# Reading a nanobody interface on a ribosomal subunit interface protein

The target is the ribosomal subunit interface protein of a Candidatus Parcubacteria bacterium, or possibly one domain of it. Its site combines an N-terminal strand, nearby loops and a C-terminal helix.

Target sequence: MKIKFEKKYLNINPEQFMQREAGYAHIHSHHTNKYSFVRRMTRDHYPRFHVYVKSNDEMIEIDLHLDQKQTSYEGNHAHNAEYEGEQVEQEVARLKGLLNEIYKRQK

Starting nanobody, 125 residues: QVQLVESGGGSVQAGGSLRLSCAASGRTFSNFFMAWFRQAPGKERENVAVISGSGGETYYAESVKGRFTISRDNAKNTVYLQMNSLKPEDTAVYYCAASVVLTIDGGRSKFGDYWGQGTQVTVSS

Co-folded model of the target and the binder:
């Protein structure tokens, strides 16, 4: 799922938002040489929320998905996908709520 | 808080045109993504068009590209949907929606912190 907003109307630093407001940890992948943000759902390393941030002159885009350690057999895929979709929807709603609160404070 | 009121709906023959308006109350209208959605009987509500707060970015459903134009007048707190070359398949209730933060899930826009009540558009053959 993706979250988009205009920089002009919601003036935030996305790294600070993800870390300080949303409770994500900044990570670097040695395989992709990219930085991203993660938040564990449990005390285990997985499952976890994983965020990439894209930015241009006008927009910030937050791209959120759920990381699993390993994909199961196809037979279980549809049930796991429904559960993961609900978890991602709840986290997107939480992030949107935080952004809306920041917007209200900036006014 | 924002209140949205649609107008401009009605009945028209195929090939005709209509212009829908959505008047917004409240401050900071220019800060919202604005959108038009439609829902035909027995179908899911679908996104028709989206416009950014500045008006610099627009998005259209494939079914309406080249026929419909979304625009906004931030001085009047109003968003428009110009609908040309109307088809019977365009018959639906049309809703205006607003959000500061746009969300997209699997090609569906989960738009709409605020919604209007809707306006009926009927296109007869």
């Amino acid at each position: 799922m993706k979250i988009k907003f205009e920089k002009k109307y919601l003036n935030i630093n996305p790294e600070q938002f993800m870390q300080r407001e949303a409770g994500y940890a900044h990570i670097h992948s040695h395989h992709t040489n990219k930085y991203s943000f993660v938040r564990r759902m449990t005390r285990d390393h997985y499952p976890r929320f994983h965020v990439y941030v894209k930015s241009n002159d006008e927009m910030i885009e937050i791209d959120l998905h759920l990381d699993q350690k390993q994909t199961s057999y196809e037979g279980n895929h549809a049930h796991n996908a429904e559960y993961e979709g609900e978890q991602v929807e709840q986290e997107v709603a939480r992030l949107k709520g935080l952004l809306n609160e920041i917007y209200k404070r900036q006014k | 808080q924002v209140q949205l009121v649609e107008s401009g709906g009605g009945s028209v023959q195929a090939g005709g045109s209509l212009r829908l308006s959505c008047a917004a109350s409240g401050r900071t209208f220019s800060n919202f993504f604005m959108a038009w959605f439609r829902q035909a009987p027995g179908k899911e509500r679908e996104n028709v068009a989206v416009i950014s707060g500045s008006g610099g970015e627009t998005y259209y459903a494939e079914s309406v590209k080249g026929r419909f134009t979304i625009s906004r007048d931030n001085a009047k707190n109003t968003v428009y949907l110009q609908m040309n070359s109307l088809k019977p398949e365009d018959t639906a209730v049309y809703y205006c929606a607003a959000s500061v933060v746009l969300t997209i899930d699997g090609g569906r826009s989960k738009f709409g912190d605020y919604w209007g009540q809707g306006t009926q558009v009927t296109v007869s053959s």

Numbering is sequential along each chain and follows no antibody scheme. All structures and binding effects here are computed estimates that await experimental confirmation.

The binder's CDR3 loop pairs its backbone with target Lys2 and Lys4 and rests against the helix. CDR1 meets target Phe5, Tyr9, Met59 and Tyr103, while CDR2 hydrogen-bonds to target Glu6. Each trial modifies the working design, the best so far, beginning with this nanobody.

## CDR2 and target Glu6

Does mutating binder Ser54 to Arg, Glu57 to Pro and Ser99 to Arg disrupt association with the target?

Result: Yes, predicted association is severely disrupted. The serines originally hydrogen-bond to target Glu6 and Lys96. The variant cannot be placed reliably, so its contacts cannot single out a cause.

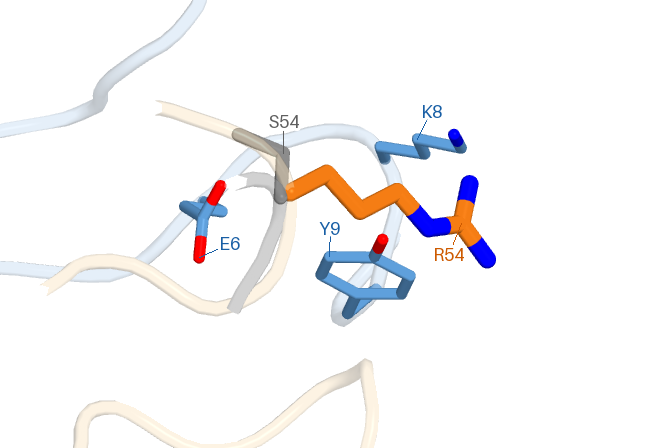
Ser54 to Arg is overlaid on the earlier pose near target Glu6, Lys8 and Tyr9, with the old side chain gray, the new orange and target residues blue. Each close-up shows one of several predicted models, with close polar atoms joined by dashes; the text goes by what most predictions agree on, which may be fewer bonds.

Weaker or stronger: the binder with Ser54 to Tyr?

Result: Neither, by prediction. The ring trades a hydrogen bond to target Glu6 for packing against Glu6, Lys8 and Glu58, apparently an even exchange. Serine stays.

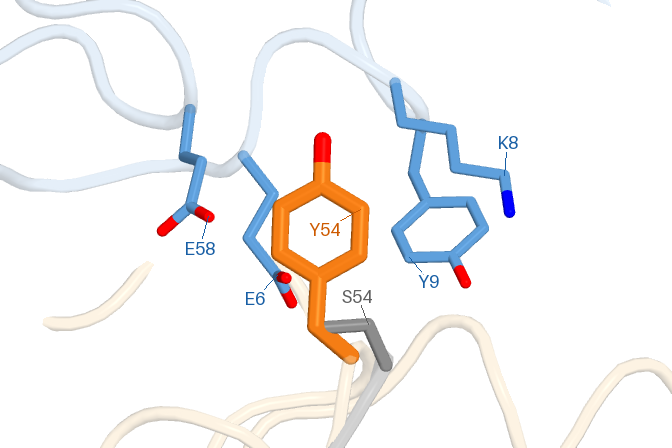
Ser54 to Tyr is shown with target Glu6, Lys8, Tyr9 and Glu58.

## CDR1 and its neighboring loops

Is the binder with Asn31 to Tyr and Leu102 to Glu predicted to improve on the working design?

Result: No, a step backward. Binder Asn31 lies against target Tyr9 and Tyr103, hydrogen-bonding to the latter, and binder Leu102 pairs with and packs against target Lys4. No dependable pose emerges, so either mutation could be responsible.

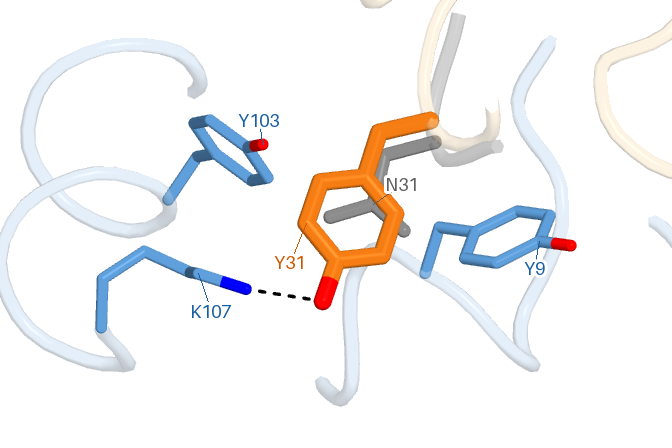
Asn31 to Tyr is shown with target Tyr9, Tyr103 and Lys107.

Would the binder bind better or worse after mutating Phe33 to Tyr and Asp105 to Ile?

Result: Worse, the prediction suggests. Binder Phe33 rests on target Phe5 and Met59, whereas tyrosine only grazes the strand, perhaps because its hydroxyl suits that nonpolar patch poorly. In CDR3, Ile105 keeps contact with target Met1 and removes a like charge near Glu89, but binder Lys110 loses its salt bridge to that glutamate.

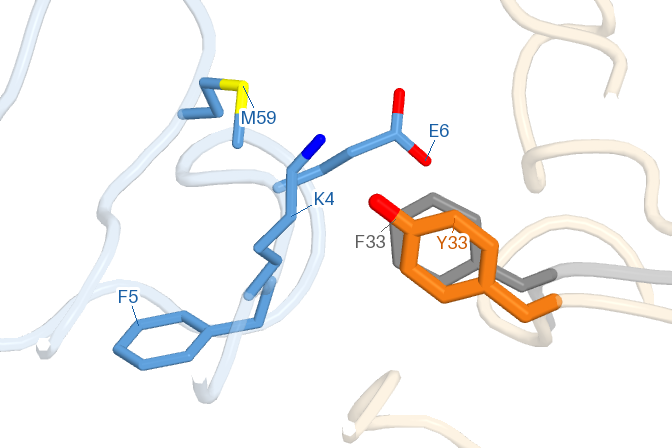
Phe33 to Tyr is shown with target Lys4, Phe5, Glu6 and Met59.

If a binder with Ser99 to Ile and Thr103 to Arg were built, would it beat the working design?

Result: Probably not; it is predicted to fall far short. In CDR3, Ser99 hydrogen-bonds to target Lys96 and Thr103 sits against target Val92. Extra bulk or positive charge may fit badly here, but there is no trustworthy pose to check.

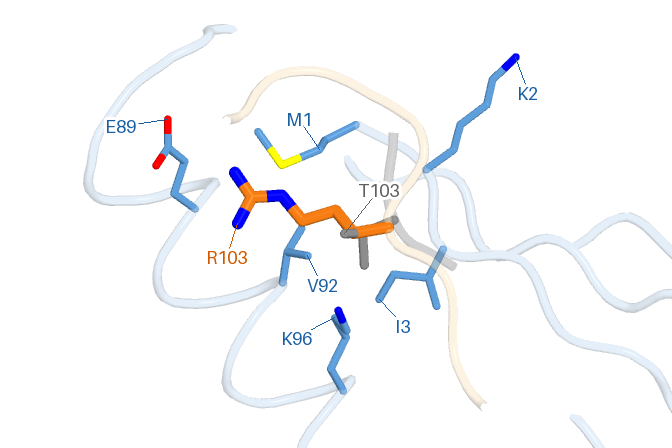
Thr103 to Arg is shown with target Glu89, Val92 and Lys96.

Does mutating binder Thr28 to Ser, Phe33 to Met and Gly53 to Gln disrupt association?

Result: Yes, modelled association suffers greatly. Thr28 only brushes target Tyr103, while Phe33 supplies aromatic packing and the Gly53 backbone bonds to target Glu6. The latter two mutations are likelier culprits, though the variant's placement is uncertain.

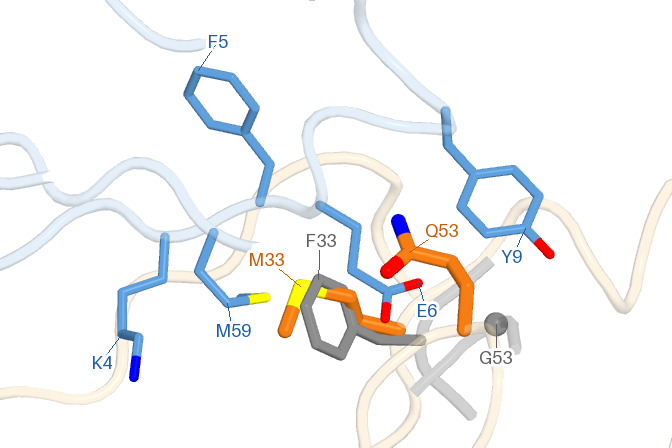
Phe33 to Met and Gly53 to Gln are shown with target Phe5, Glu6 and Met59.

Weaker or stronger: the binder with Ser52 to Thr and Ser54 to Asp?

Result: Weaker, as computed. CDR2 position 52 makes only glancing contact either way, but Asp54 loses the hydrogen bond to target Glu6. Unlike tyrosine, it offers no packing in return, and its charge may repel the glutamate.

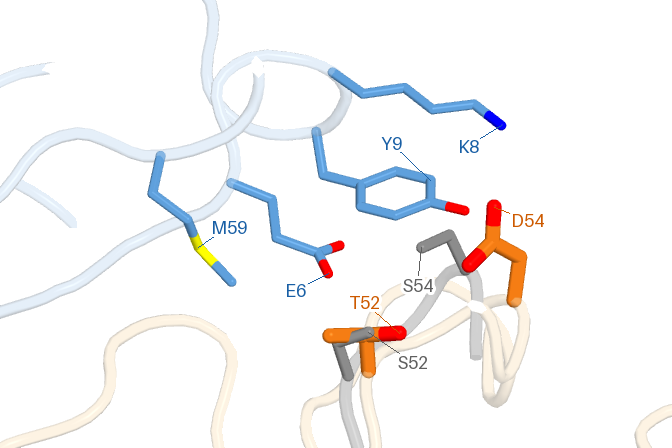
Ser52 to Thr and Ser54 to Asp are shown with target Glu6, Tyr9 and Met59.

## CDR3 between strand and helix

Is the binder with Val101 to Asp predicted to be an improvement?

Result: No, a large step backward, with no reliable pose. Valine nestles against target Lys96 and Leu99. Aspartate might seem a partner for lysine, but the lysine's stem and the leucine are nonpolar, and burying a charge there is probably costly.

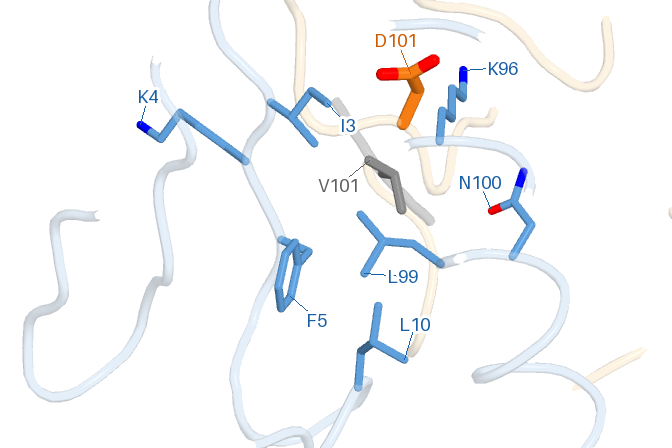
Val101 to Asp is overlaid on the earlier pose near target Ile3, Phe5, Lys96 and Leu99.

Would the binder bind better or worse after mutating Val101 to Gly and Thr103 to Ile?

Result: Much worse, by prediction. Glycine removes the side chain that meets target Lys96 and Leu99, while isoleucine enlarges the one facing target Val92. Lost packing is a plausible cause, but the pose is unresolved and neither mutation is isolated.

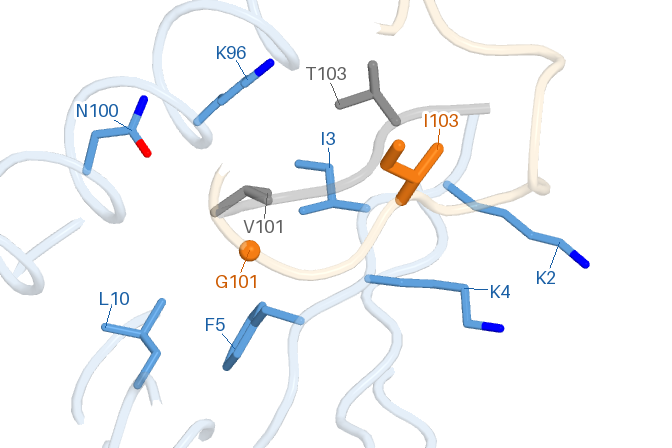
Val101 to Gly and Thr103 to Ile are overlaid on the earlier pose near target Ile3, Phe5 and Lys96.

## The target's tyrosine pair

If a binder with Asn31 to Ser were built, would it beat the working design?

Result: Most likely, yes; predicted binding improves. Serine preserves the packing against target Tyr9 and Tyr103 and the hydrogen bond to Tyr103. Binder Ser54 also gains a backbone hydrogen bond to target Glu6, so the smaller residue may let the loops settle better. Ser31 joins the working design.

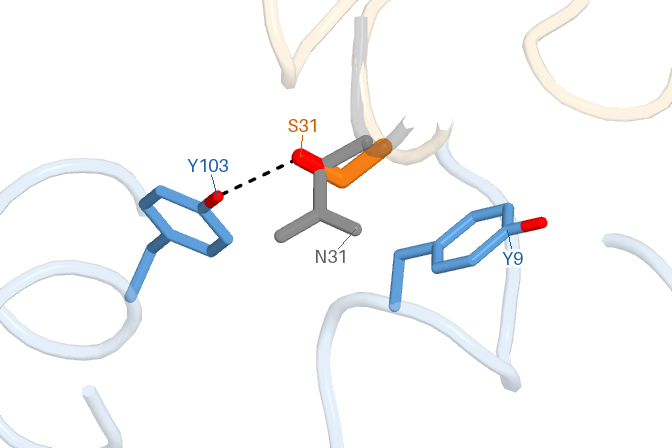
Asn31 to Ser is shown with target Tyr9 and Tyr103.

## Along the helix and strand

Does mutating binder Glu57 to Phe and Thr103 to Ile disrupt association?

Result: No, predicted association is promoted, and both mutations carry forward. Phe57 removes a negative charge near target Glu58, though it gives up a salt bridge to Lys4 and packing against Met59. Binder Ile103 keeps contact with target Val92 and adds Lys96. Less repulsion, more nonpolar contact or both may outweigh the losses, which include hydrogen bonds from binder Tyr59 and Ser99.

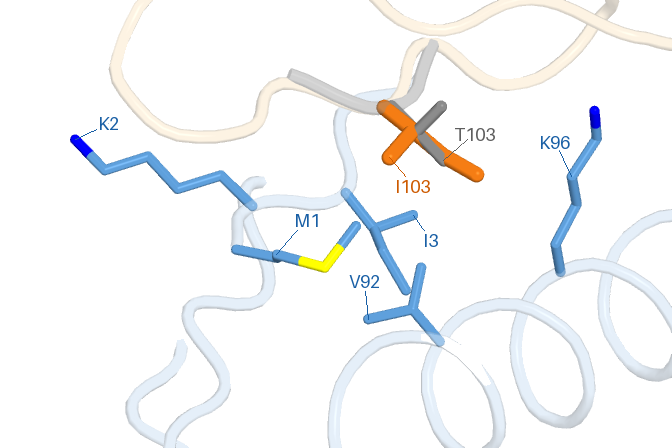
Thr103 to Ile is shown with target Ile3, Val92 and Lys96.

Weaker or stronger: the binder with Lys110 to Arg?

Result: Neither, as modelled, so lysine stays. Its salt bridge to target Glu89 disappears and arginine finds no lasting partner, suggesting that this bridge contributes little.

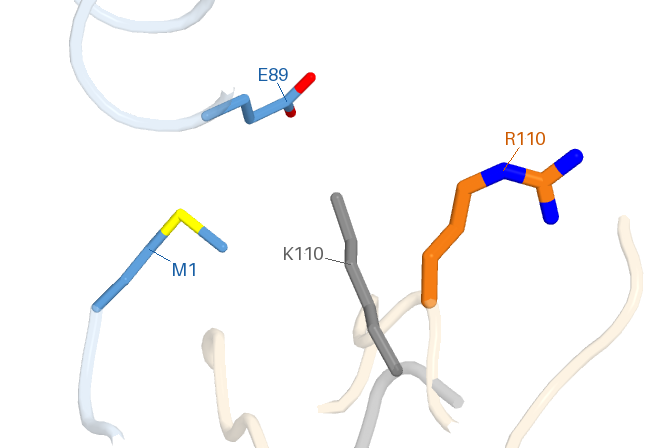
Lys110 to Arg is shown with target Met1 and Glu89.

Is the binder with Ser99 to Tyr, Val101 to Ile and Lys110 to Arg predicted to be an improvement?

Result: No, a step backward. Tyr99 loses serine's faint contact with target Lys96. Ile101 reaches target Leu10 and Asn100 but leaves Ile3, and binder Arg110 keeps the salt bridge this time. These contacts do not clearly explain the decline.

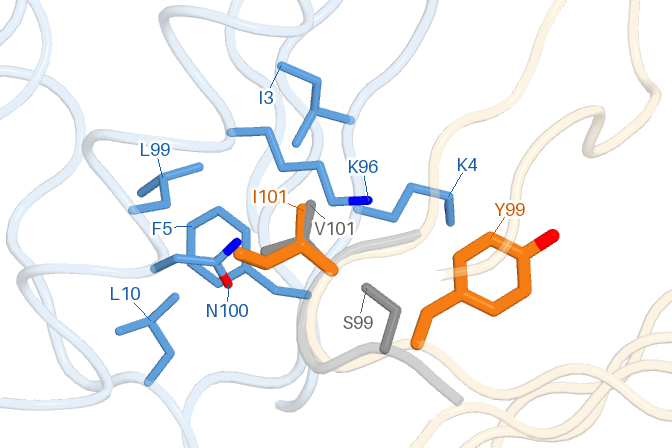
Ser99 to Tyr and Val101 to Ile are shown with target Ile3, Leu10, Lys96 and Asn100.

Would the binder bind better or worse after mutating Ile104 to Ala and Asp113 to Trp?

Result: Far worse, the prediction suggests. Alanine keeps the backbone bond to target Lys2 but no longer packs against Lys4. Tryptophan forfeits the salt bridge to target Lys96, and the bridge from binder Lys110 also goes. The losses may add up.

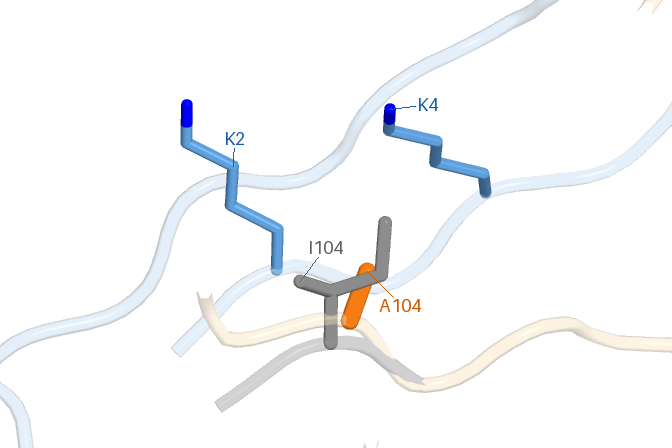
Ile104 to Ala is shown with target Lys2 and Lys4.

If a binder with Gly53 to Pro and Ile103 to Gly were built, would it beat the working design?

Result: Probably not; it is expected to fall far short. Proline touches target Glu6 and Tyr9 but lacks an amide hydrogen, and the backbone bond to Glu6 vanishes. Binder Gly103 surrenders the packing against target Val92 and Lys96. Either loss could matter.

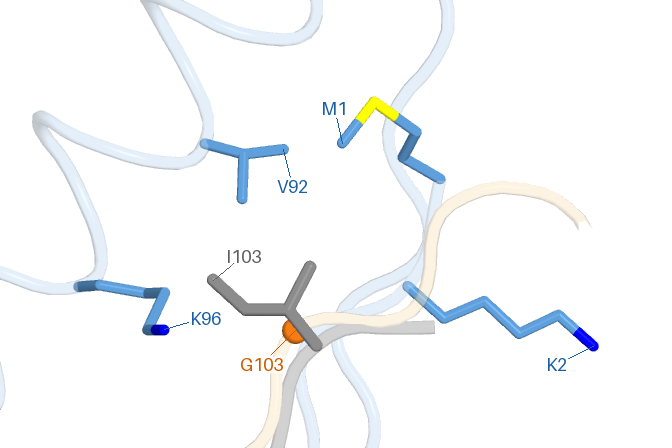
Ile103 to Gly is shown with target Lys2, Val92 and Lys96.

Does mutating binder Phe32 to Tyr, Val100 to Leu and Gly106 to Arg disrupt association?

Result: No, computed association is promoted, and all three are kept. The longer Leu100 retains target Tyr103 and also reaches Asn100. Binder Tyr32 only skims that tyrosine, and Arg106 has no persistent contact. Leucine is the most visible explanation, though it is untested alone.

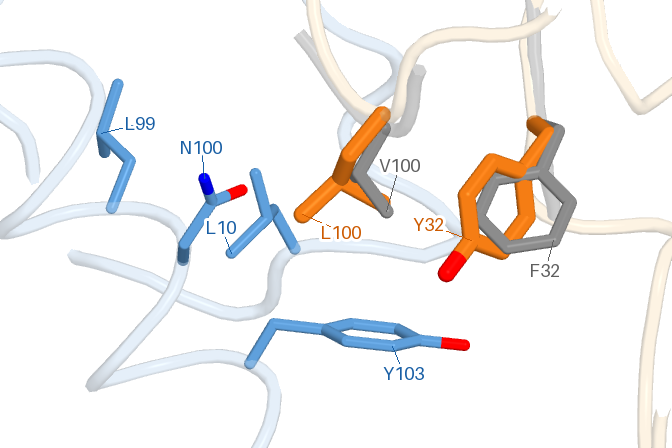
Val100 to Leu and Phe32 to Tyr are shown with target Leu99, Asn100 and Tyr103.

## The whole interface

The best design carries Asn31 to Ser, Phe32 to Tyr, Glu57 to Phe, Val100 to Leu, Thr103 to Ile and Gly106 to Arg. It is predicted to bind far better than the start, with a confidently modelled interface.

Final sequence: QVQLVESGGGSVQAGGSLRLSCAASGRTFSSYFMAWFRQAPGKERENVAVISGSGGFTYYAESVKGRFTISRDNAKNTVYLQMNSLKPEDTAVYYCAASLVLIIDRGRSKFGDYWGQGTQVTVSS

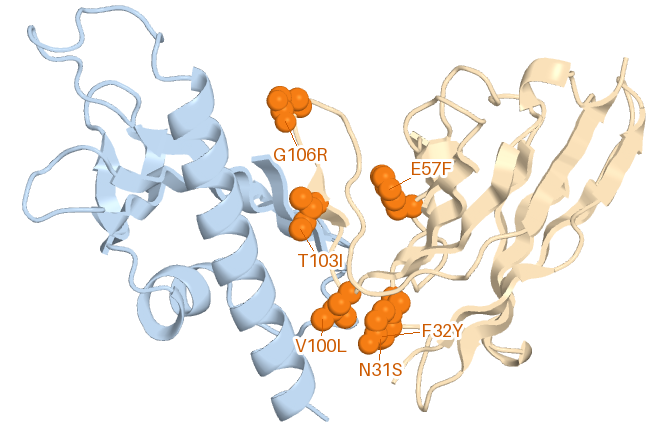
The final complex shows the target in pale blue, the binder in pale orange and mutated side chains as orange spheres.

The predictions favor a CDR3 whose backbone at positions 102 and 104 pairs with the target strand, with nonpolar side chains from 100 through 104 covering strand and helix. Valine at 101 has the most direct support, and Asp113 complements target Lys96. Elsewhere they favor a small polar residue at binder position 31 against the tyrosine pair, phenylalanine at 33 against target Phe5 and Met59, and Gly53 and Ser54 bonding to target Glu6, although tyrosine is tolerated at 54.

They disfavor aspartate at binder position 101. Less certainly, since those mutations come in groups, they also disfavor acidic residues at 54 or 57, bulky residues at 99, replacing Gly53 or Asp113, and stripping away side chains at 101, 103 or 104.